Mutating a nanobody against an avidin family protein

The target is an avidin family protein from Chamaesiphon: MMNFKTAAIGVSLSLIGSILPSRILAQDLPTAPDRNLSTAKIFGAYQSQIWSGGSFISGTTEFVTARDGAVSGMYILNEPTGAATGTLSQCKPMRSRVMQCVWIDRYGTGNLEMTFSENFTNFVGYWGTDRSKPEYVWVGAR

The starting binder is a nanobody, numbered sequentially like the target: QVQLVESGGGLVQAGGSLRLSCAASGSISSALFIGWYRQAPGKQRELVAAIAFDGSIKYADSVKGRFTLSRDNAKNTVYLQMNSLKPEDTAVYYCNVERNGSYWGQGTQVTVSS

Modelled complex:
Amino acid sequence: MMNFKTAAIGVSLSLIGSILPSRILAQDLPTAPDRNLSTAKIFGAYQSQIWSGGSFISGTTEFVTARDGAVSGMYILNEPTGAATGTLSQCKPMRSRVMQCVWIDRYGTGNLEMTFSENFTNFVGYWGTDRSKPEYVWVGAR
Amino acid sequence: QVQLVESGGGLVQAGGSLRLSCAASGSISSALFIGWYRQAPGKQRELVAAIAFDGSIKYADSVKGRFTLSRDNAKNTVYLQMNSLKPEDTAVYYCNVERNGSYWGQGTQVTVSS
Repeated sequence: MMNFKTAAIGVSLSLIGSILPSRILAQDLPTAPDRNLSTAKIFGAYQSQIWSGGSFISGTTEFVTARDGAVSGMYILNEPTGAATGTLSQCKPMRSRVMQCVWIDRYGTGNLEMTFSENFTNFVGYWGTDRSKPEYVWVGAR
Repeated sequence: QVQLVESGGGLVQAGGSLRLSCAASGSISSALFIGWYRQAPGKQRELVAAIAFDGSIKYADSVKGRFTLSRDNAKNTVYLQMNSLKPEDTAVYYCNVERNGSYWGQGTQVTVSS
């Protein structure tokens, strides 16, 4: 004879267990980002001004699709001593039209967070290092 | 081309207020970034306050709650209201516009005496 008291306890377990998965979903920031519209529109090159070494340095910021389908990029700084290059990696959507990447060049590495315009022709970003808040300006336009 | 002219600097006692203005010769409504920077003697130039094209405003931690950035697109003018001024706010203040290039004003001196 099957024990129906165990079935009643099973109901309370399912209620508690069901509630816990919603906490996981609430903590997943980009649970369902529309990746086909937002990220596809950023690909290509932007003309940039990047705060570096106490002044704005002109350059370019370019986004591409990596082999794994992720967003990556590269940038050029037109320094007085010659062009310096860097990479943008680990790019992830944070919220609508906001993307965060890791920048790496010969001077260091850190985070870059960018907010794109609705038509993706412009962005305003802020970059920093492990030792500083992201407060340095990085803009792009095309 | 955009030309920027700052005004409203001067000498003020600690706890006082000043309002800086930055008048632009061209439209600033299409700017990517409009900001105020400052530079004290012997220090690097630092961002004080900025407004991005999406209307979001950023302040340096050292001025939050004391300074207010605003703009008047019809007058092509940006304002920095500075309240509760401290001696450490003493610097040359520069207006900056990022649009199809980088544009700077000549700077205006702010001196806060104790």

Every structure and binding effect described here is a computed prediction, not a measurement.

1. Problem: Does predicted binding go up, go down or stay flat after the binder mutations F33Y + F53Y? Solution: Down, sharply. In the parent, F33 of CDR1 rests on target V137, and F53 of CDR2 lies against target F116, S117, F123 and V124. With a hydroxyl on each ring, no reliable complex emerges. This round cannot divide the blame between them.

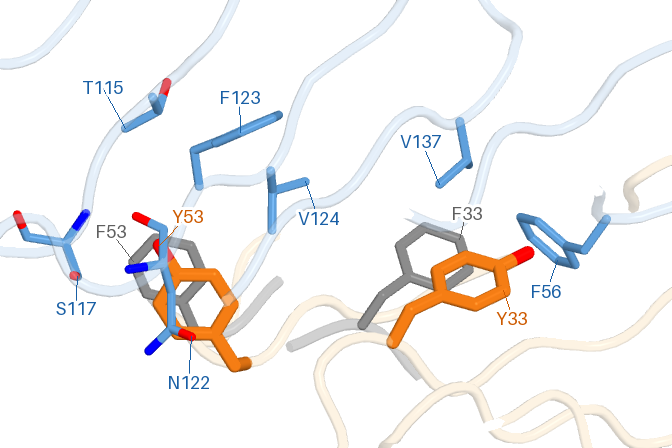
F33Y + F53Y near target S117, V124 and V137, with old side chains gray, new ones orange and target residues blue. The close-ups each come from a single predicted structure, whose polar contacts are dashed; only those that persist from model to model count as bonds in the text.

2. Problem: If the A52M variant were made, would it be expected to lose grip on the target? Solution: Yes, its grip would loosen greatly. The methyl of A52 in CDR2 sits against target V124, and with methionine the model finds no dependable placement. There is probably too little room for a long side chain.

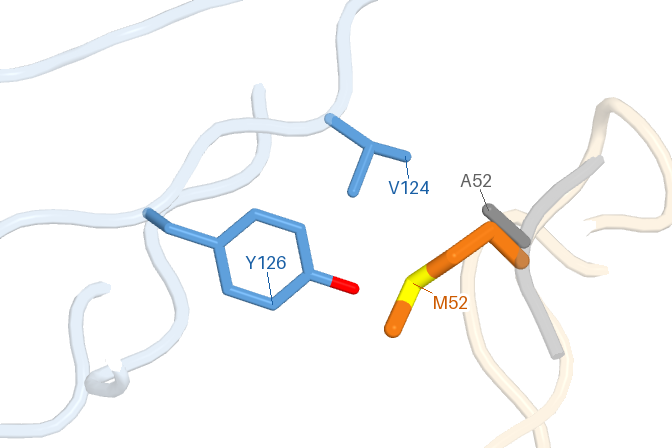
A52M beside target V124 and Y126.

3. Problem: State how N96I + S102R alters the modelled interaction with the target. Solution: It is greatly diminished. These CDR3 residues only graze the target, N96 at F56 and S102 at Q49 and F56. The variant has no trustworthy pose, and such light contacts do not explain why.

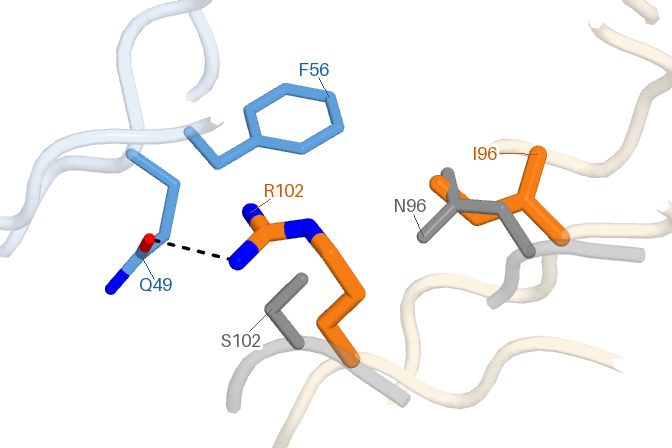
N96I + S102R near target Q49 and F56.

4. Problem: Does F53Y alone compromise predicted recognition of the target? Solution: Yes, recognition suffers. Tyrosine keeps the packing on target S117, F123 and V124 and gains a hydrogen bond to the S117 backbone, but it loses target F116. The new bond apparently fails to repay the lost packing and the cost of drawing a hydroxyl out of water.

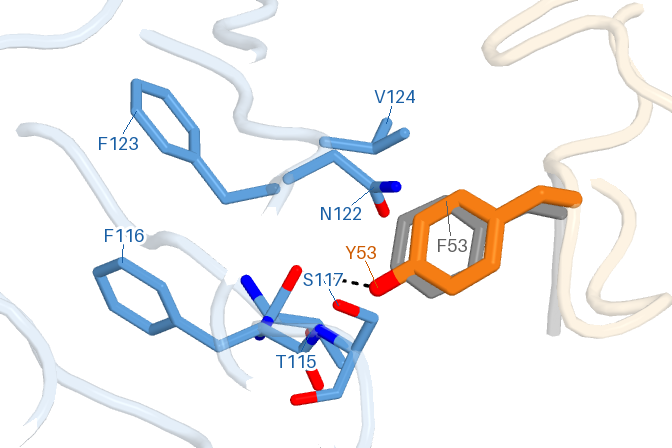
F53Y among target F116, S117, F123 and V124.

5. Problem: Would A52L + K58T strengthen the computed grip on the target? Solution: No, it weakens the grip severely. Leucine adds bulk where A52 meets target V124, while threonine shortens K58, the CDR2 residue lying along target Y126 and E135. No credible pose remains. Crowding at 52 would fit round 2, though either mutation could be responsible.

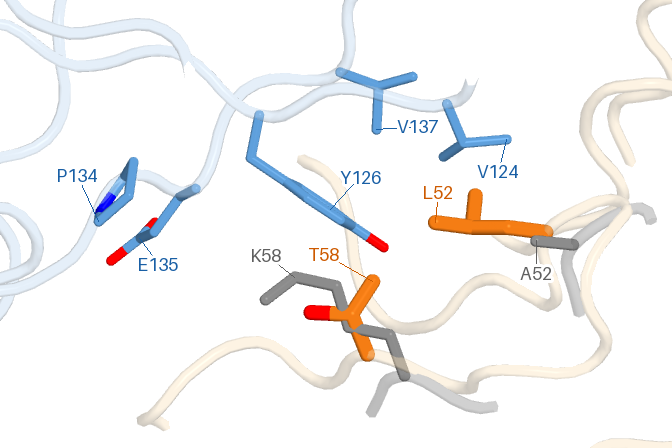
A52L + K58T near target V124, Y126 and E135.

6. Problem: Which way does predicted binding move after N96D, if at all? Solution: Far down. N96 merely brushes target F56, yet an aspartate of nearly the same shape leaves the docking uncertain. The negative charge may be unwelcome near that ring or may unsettle CDR3 itself; the contacts cannot decide.

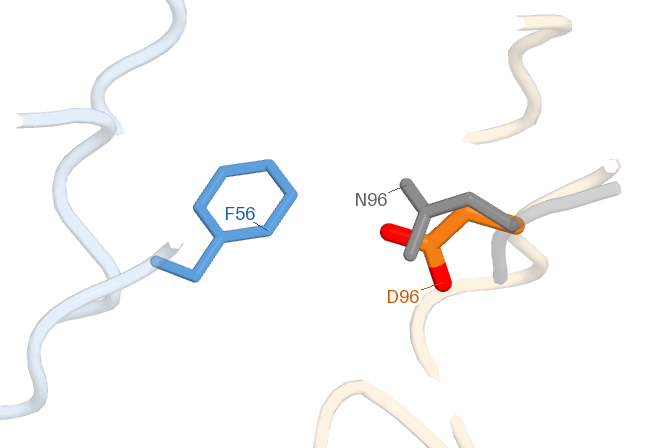
N96D near target F56, with the variant laid onto the parent's pose.

7. Problem: Would a variant carrying F33L + K58V be predicted to lose grip? Solution: Yes, its grip would loosen. L33 still packs on target V137, as phenylalanine does. V58 keeps target Y126 but no longer reaches E135. The shorter reach at 58 is a plausible cause, although the two mutations are not separated.

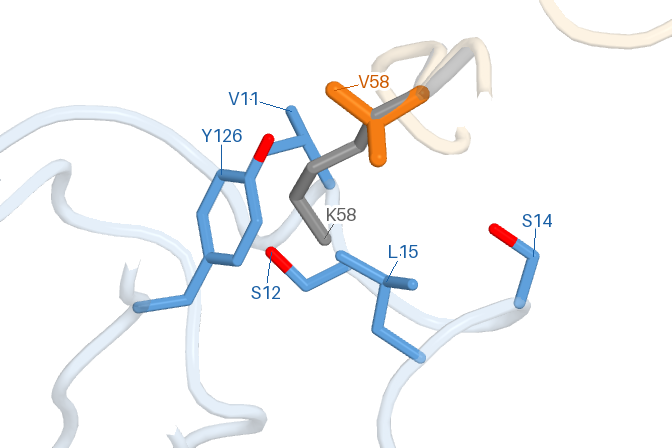
K58V with target Y126, V11, S12, S14 and L15, the parent laid onto the new pose.

8. Problem: State what E98H + S102F does to the modelled interaction. Solution: The interaction is enhanced, and this variant becomes the parent. In CDR3, H98 retains glutamate's contacts with target Q49 and F56 and adds V139, while F102 packs on target F56, which serine only skims. Rings may suit this largely nonpolar patch better than a carboxylate and a hydroxyl. Elsewhere, binder L32 gains target V124, binder F53 gains target T115, and binder K58 forms a hydrogen bond to the backbone of target P134. The credit belongs to the pair.

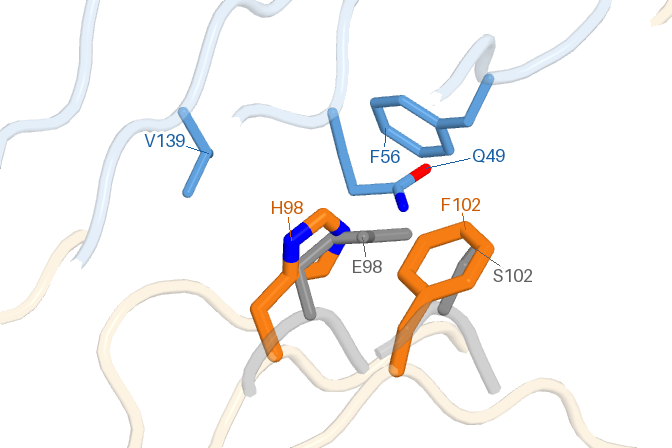
E98H + S102F beside target Q49, F56 and V139.

9. Problem: Does F33R + F102Y impair predicted recognition? Solution: Yes, severely. In the new parent, F33 covers target V124 and V137, and F102 leans on target F56. The variant cannot be placed with confidence. Valines offer arginine's charge no partner, which makes R33 a suspect, but the hydroxyl at 102 may also contribute.

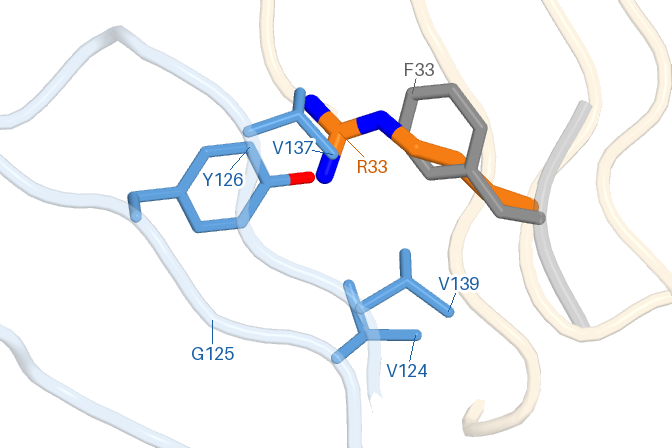
F33R near target V124 and V137, with the variant laid onto the parent's pose.

10. Problem: Would F33Y + N96D tighten the binder's modelled hold? Solution: No, it weakens it greatly. Y33 keeps target V137 but slips off V124, and D96, like asparagine, makes only glancing contact with target F56. Both mutations bring more polarity next to nonpolar groups, and N96D is already costly alone in round 6.

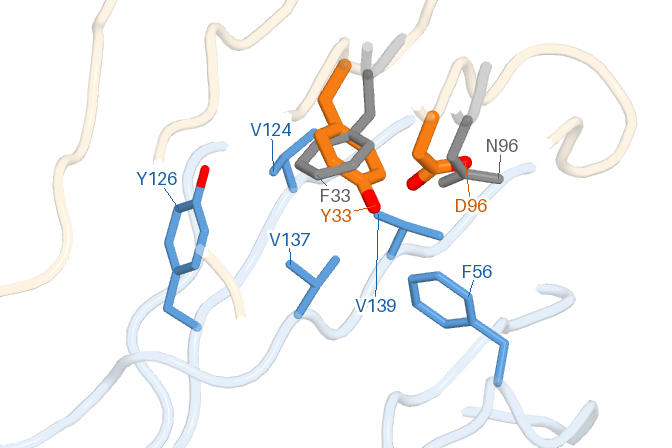
F33Y + N96D near target F56, V124 and V137.

11. Problem: Is predicted binding up, down or flat after A50P + D54N? Solution: Down, by a wide margin. Both CDR2 residues lie at the fringe of the contact, A50 by target Y126 and D54 by target T115, yet no convincing complex forms. Proline removes a backbone NH and could distort the start of CDR2, but the contacts themselves give no explanation.

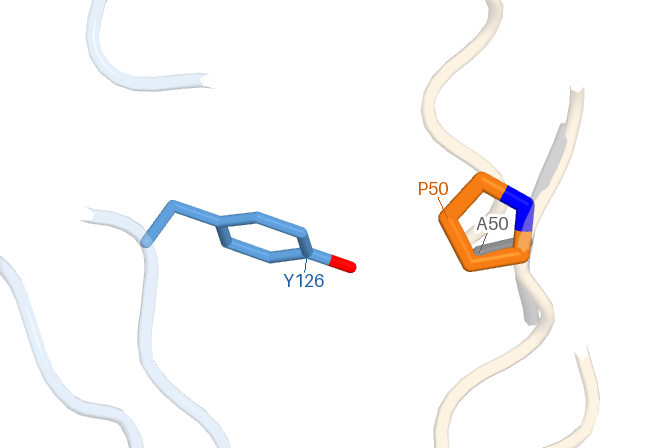
A50P near target Y126, with the variant laid onto the parent's pose.

12. Problem: If the K58R variant were made, would its predicted grip slip? Solution: No, it would tighten, so R58 is carried forward. Arginine keeps lysine's packing on target Y126 and its hydrogen bond to the P134 backbone, while giving up the packing on E135. The gain therefore does not come from added partners. The flat guanidinium group may lie better against the tyrosine or present a better-aimed donor.

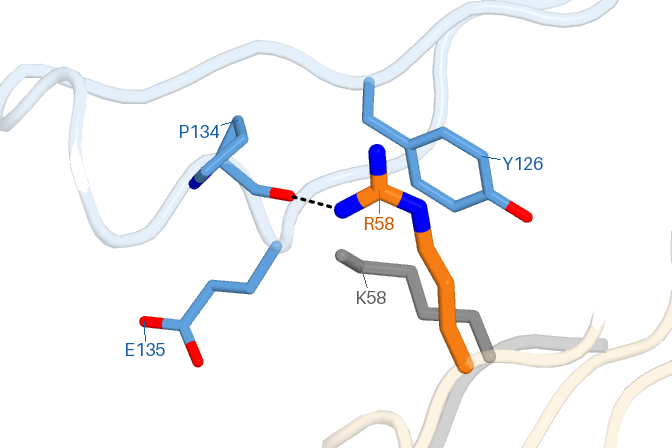
K58R beside target Y126, P134 and E135.

13. Problem: State how R58W changes the computed interaction. Solution: It is greatly diminished. R58 both rests on target Y126 and bonds to the backbone of target P134, whereas the tryptophan variant yields no reliable pose. A bulky, rigid, uncharged ring probably cannot do both jobs as a long, flexible, basic side chain does.

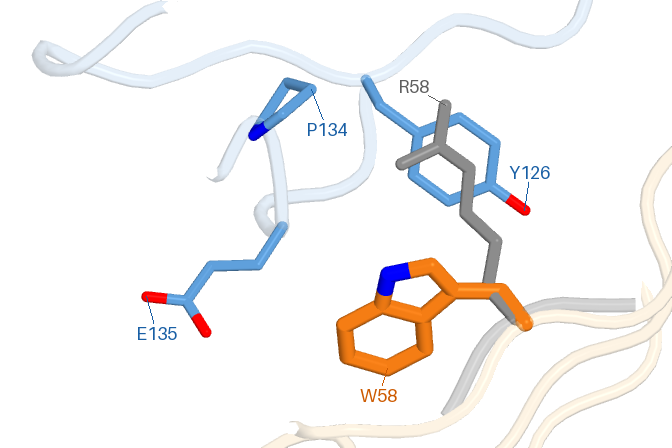
R58W near target Y126, P134 and E135, with the variant laid onto the parent's pose.

14. Problem: Does F33R + N96A compromise recognition in the model? Solution: Yes, badly, and the binder's placement becomes uncertain. Arginine again puts a charge where F33 covers target V124 and V137, and alanine removes the amide at the edge of target F56. Both positions have appeared in earlier setbacks, and this round isolates neither.

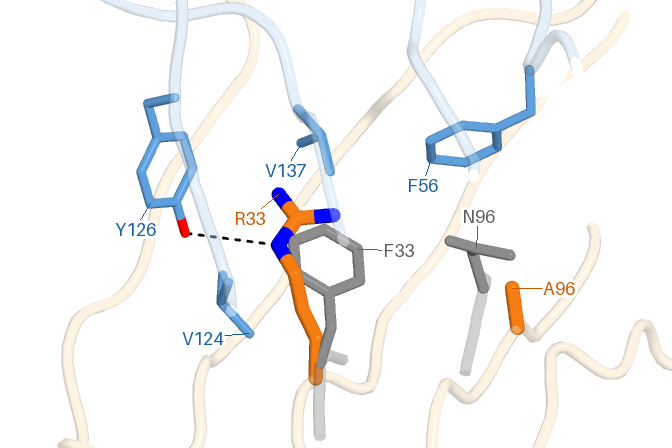
F33R + N96A near target F56, V124 and V137.

15. Problem: Would F53Y + R58K strengthen the predicted grip? Solution: No, it weakens it sharply, leaving no dependable pose. In the parent, F53 fits against target T115, F116, S117 and V124, and R58 engages target Y126 and P134. Rounds 4 and 12 favor phenylalanine and arginine separately, so the two penalties probably combine.

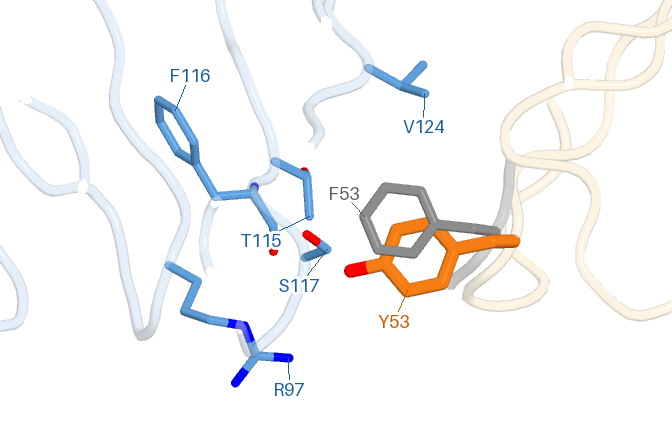
F53Y near target T115, F116, S117 and V124, with the variant laid onto the parent's pose.

16. Problem: Does predicted binding rise, fall or hold after F33Y alone? Solution: It falls steeply. Y33 still packs on target V124 and V137, but binder H98 loses target V139, and binder K64 comes near the similarly charged target K133. The hydroxyl may be awkward to accommodate and shift the whole binder. Keeping a residue's own contacts does not guarantee keeping the fit.

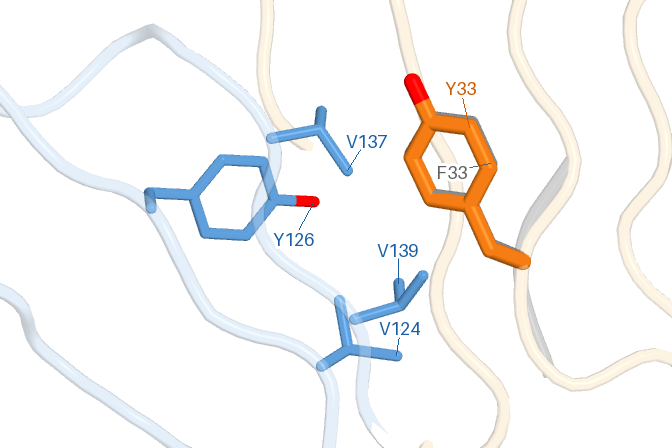
F33Y beside target V124, V137 and V139.

17. Problem: Would the F33L + F102T variant be expected to lose grip on the target? Solution: No, its grip would tighten, and it becomes the parent. L33 covers target V124 and V137 as phenylalanine does, and T102 still packs on target F56, so neither position needs a ring. Smaller side chains may settle more comfortably, though the unchanged partners do not show which mutation helps. F33L also appears in round 7, which casts further suspicion on K58V there.

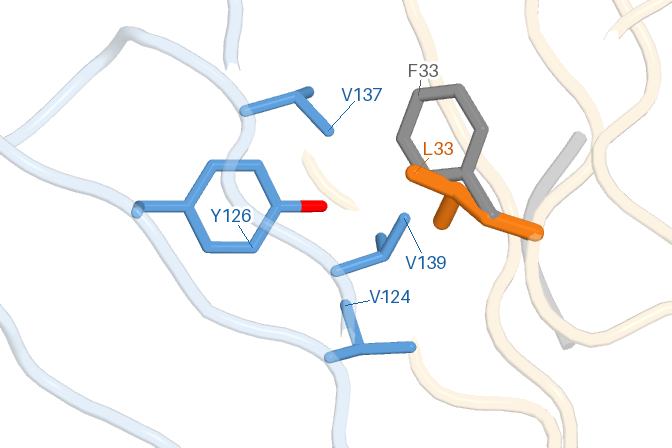
F33L beside target V124, V137 and V139.

18. Problem: State how L33F + F53I affects the predicted interaction. Solution: It is greatly diminished. F33 touches the same target valines as leucine, V124 and V137. I53, however, holds no consistent contact, where phenylalanine spans target T115, F116, S117 and V124. That loss is the likelier cause, as a short, branched side chain may not reach this surface, but the two mutations are tested together.

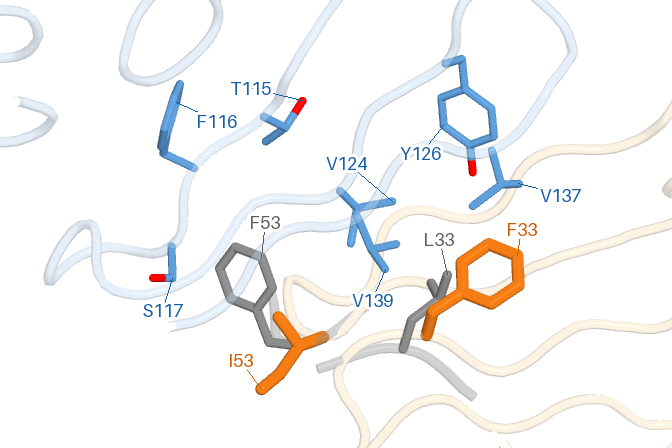
L33F + F53I near target T115, F116, S117, V124 and V137.

The best design is the one from round 17. It differs from the start by F33L + K58R + E98H + S102T, has a confidently modelled interface and is predicted to bind far better: QVQLVESGGGLVQAGGSLRLSCAASGSISSALLIGWYRQAPGKQRELVAAIAFDGSIRYADSVKGRFTLSRDNAKNTVYLQMNSLKPEDTAVYYCNVHRNGTYWGQGTQVTVSS

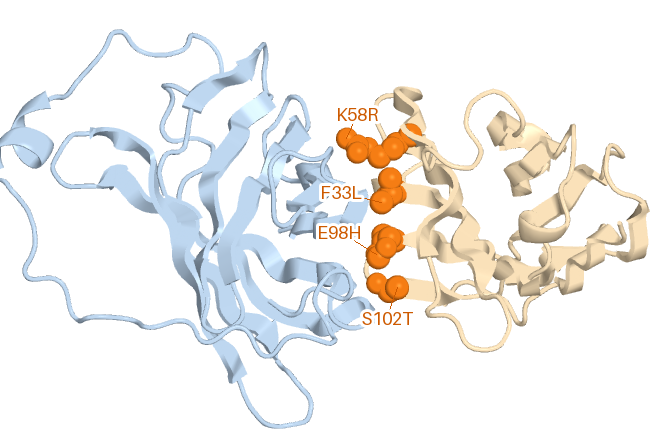
The final complex, with the target pale blue, the binder pale orange and side chains that differ from the start as orange spheres.

What does this target want from a binder? The predictions favor mostly nonpolar packing across its strands. Binder L32 and L33 cover the patch formed by target V124, V137 and V139, with leucine or phenylalanine suiting position 33. Beside them, the predictions favor a small alanine at 52 against target V124 and a phenylalanine at 53 reaching T115 through S117. Position 58 does best with arginine, lying on target Y126 and bonding to the P134 backbone.

Around target F56, the favored CDR3 residues are H98 and T102, each introduced alongside another mutation, with asparagine retained at 96. Binder framework residues Y37, R45 and W104 pack on target W51, and binder Q44 meets target F4. These are never varied, nor is binder K64, which sits near the like charge of target K133 in the final model.

Single mutations argue against tyrosine at 33 or 53, methionine at 52, tryptophan at 58 and aspartate at 96. On the weaker evidence of paired mutations, the predictions also disfavor arginine at 33, leucine at 52, isoleucine at 53 and short side chains at 58.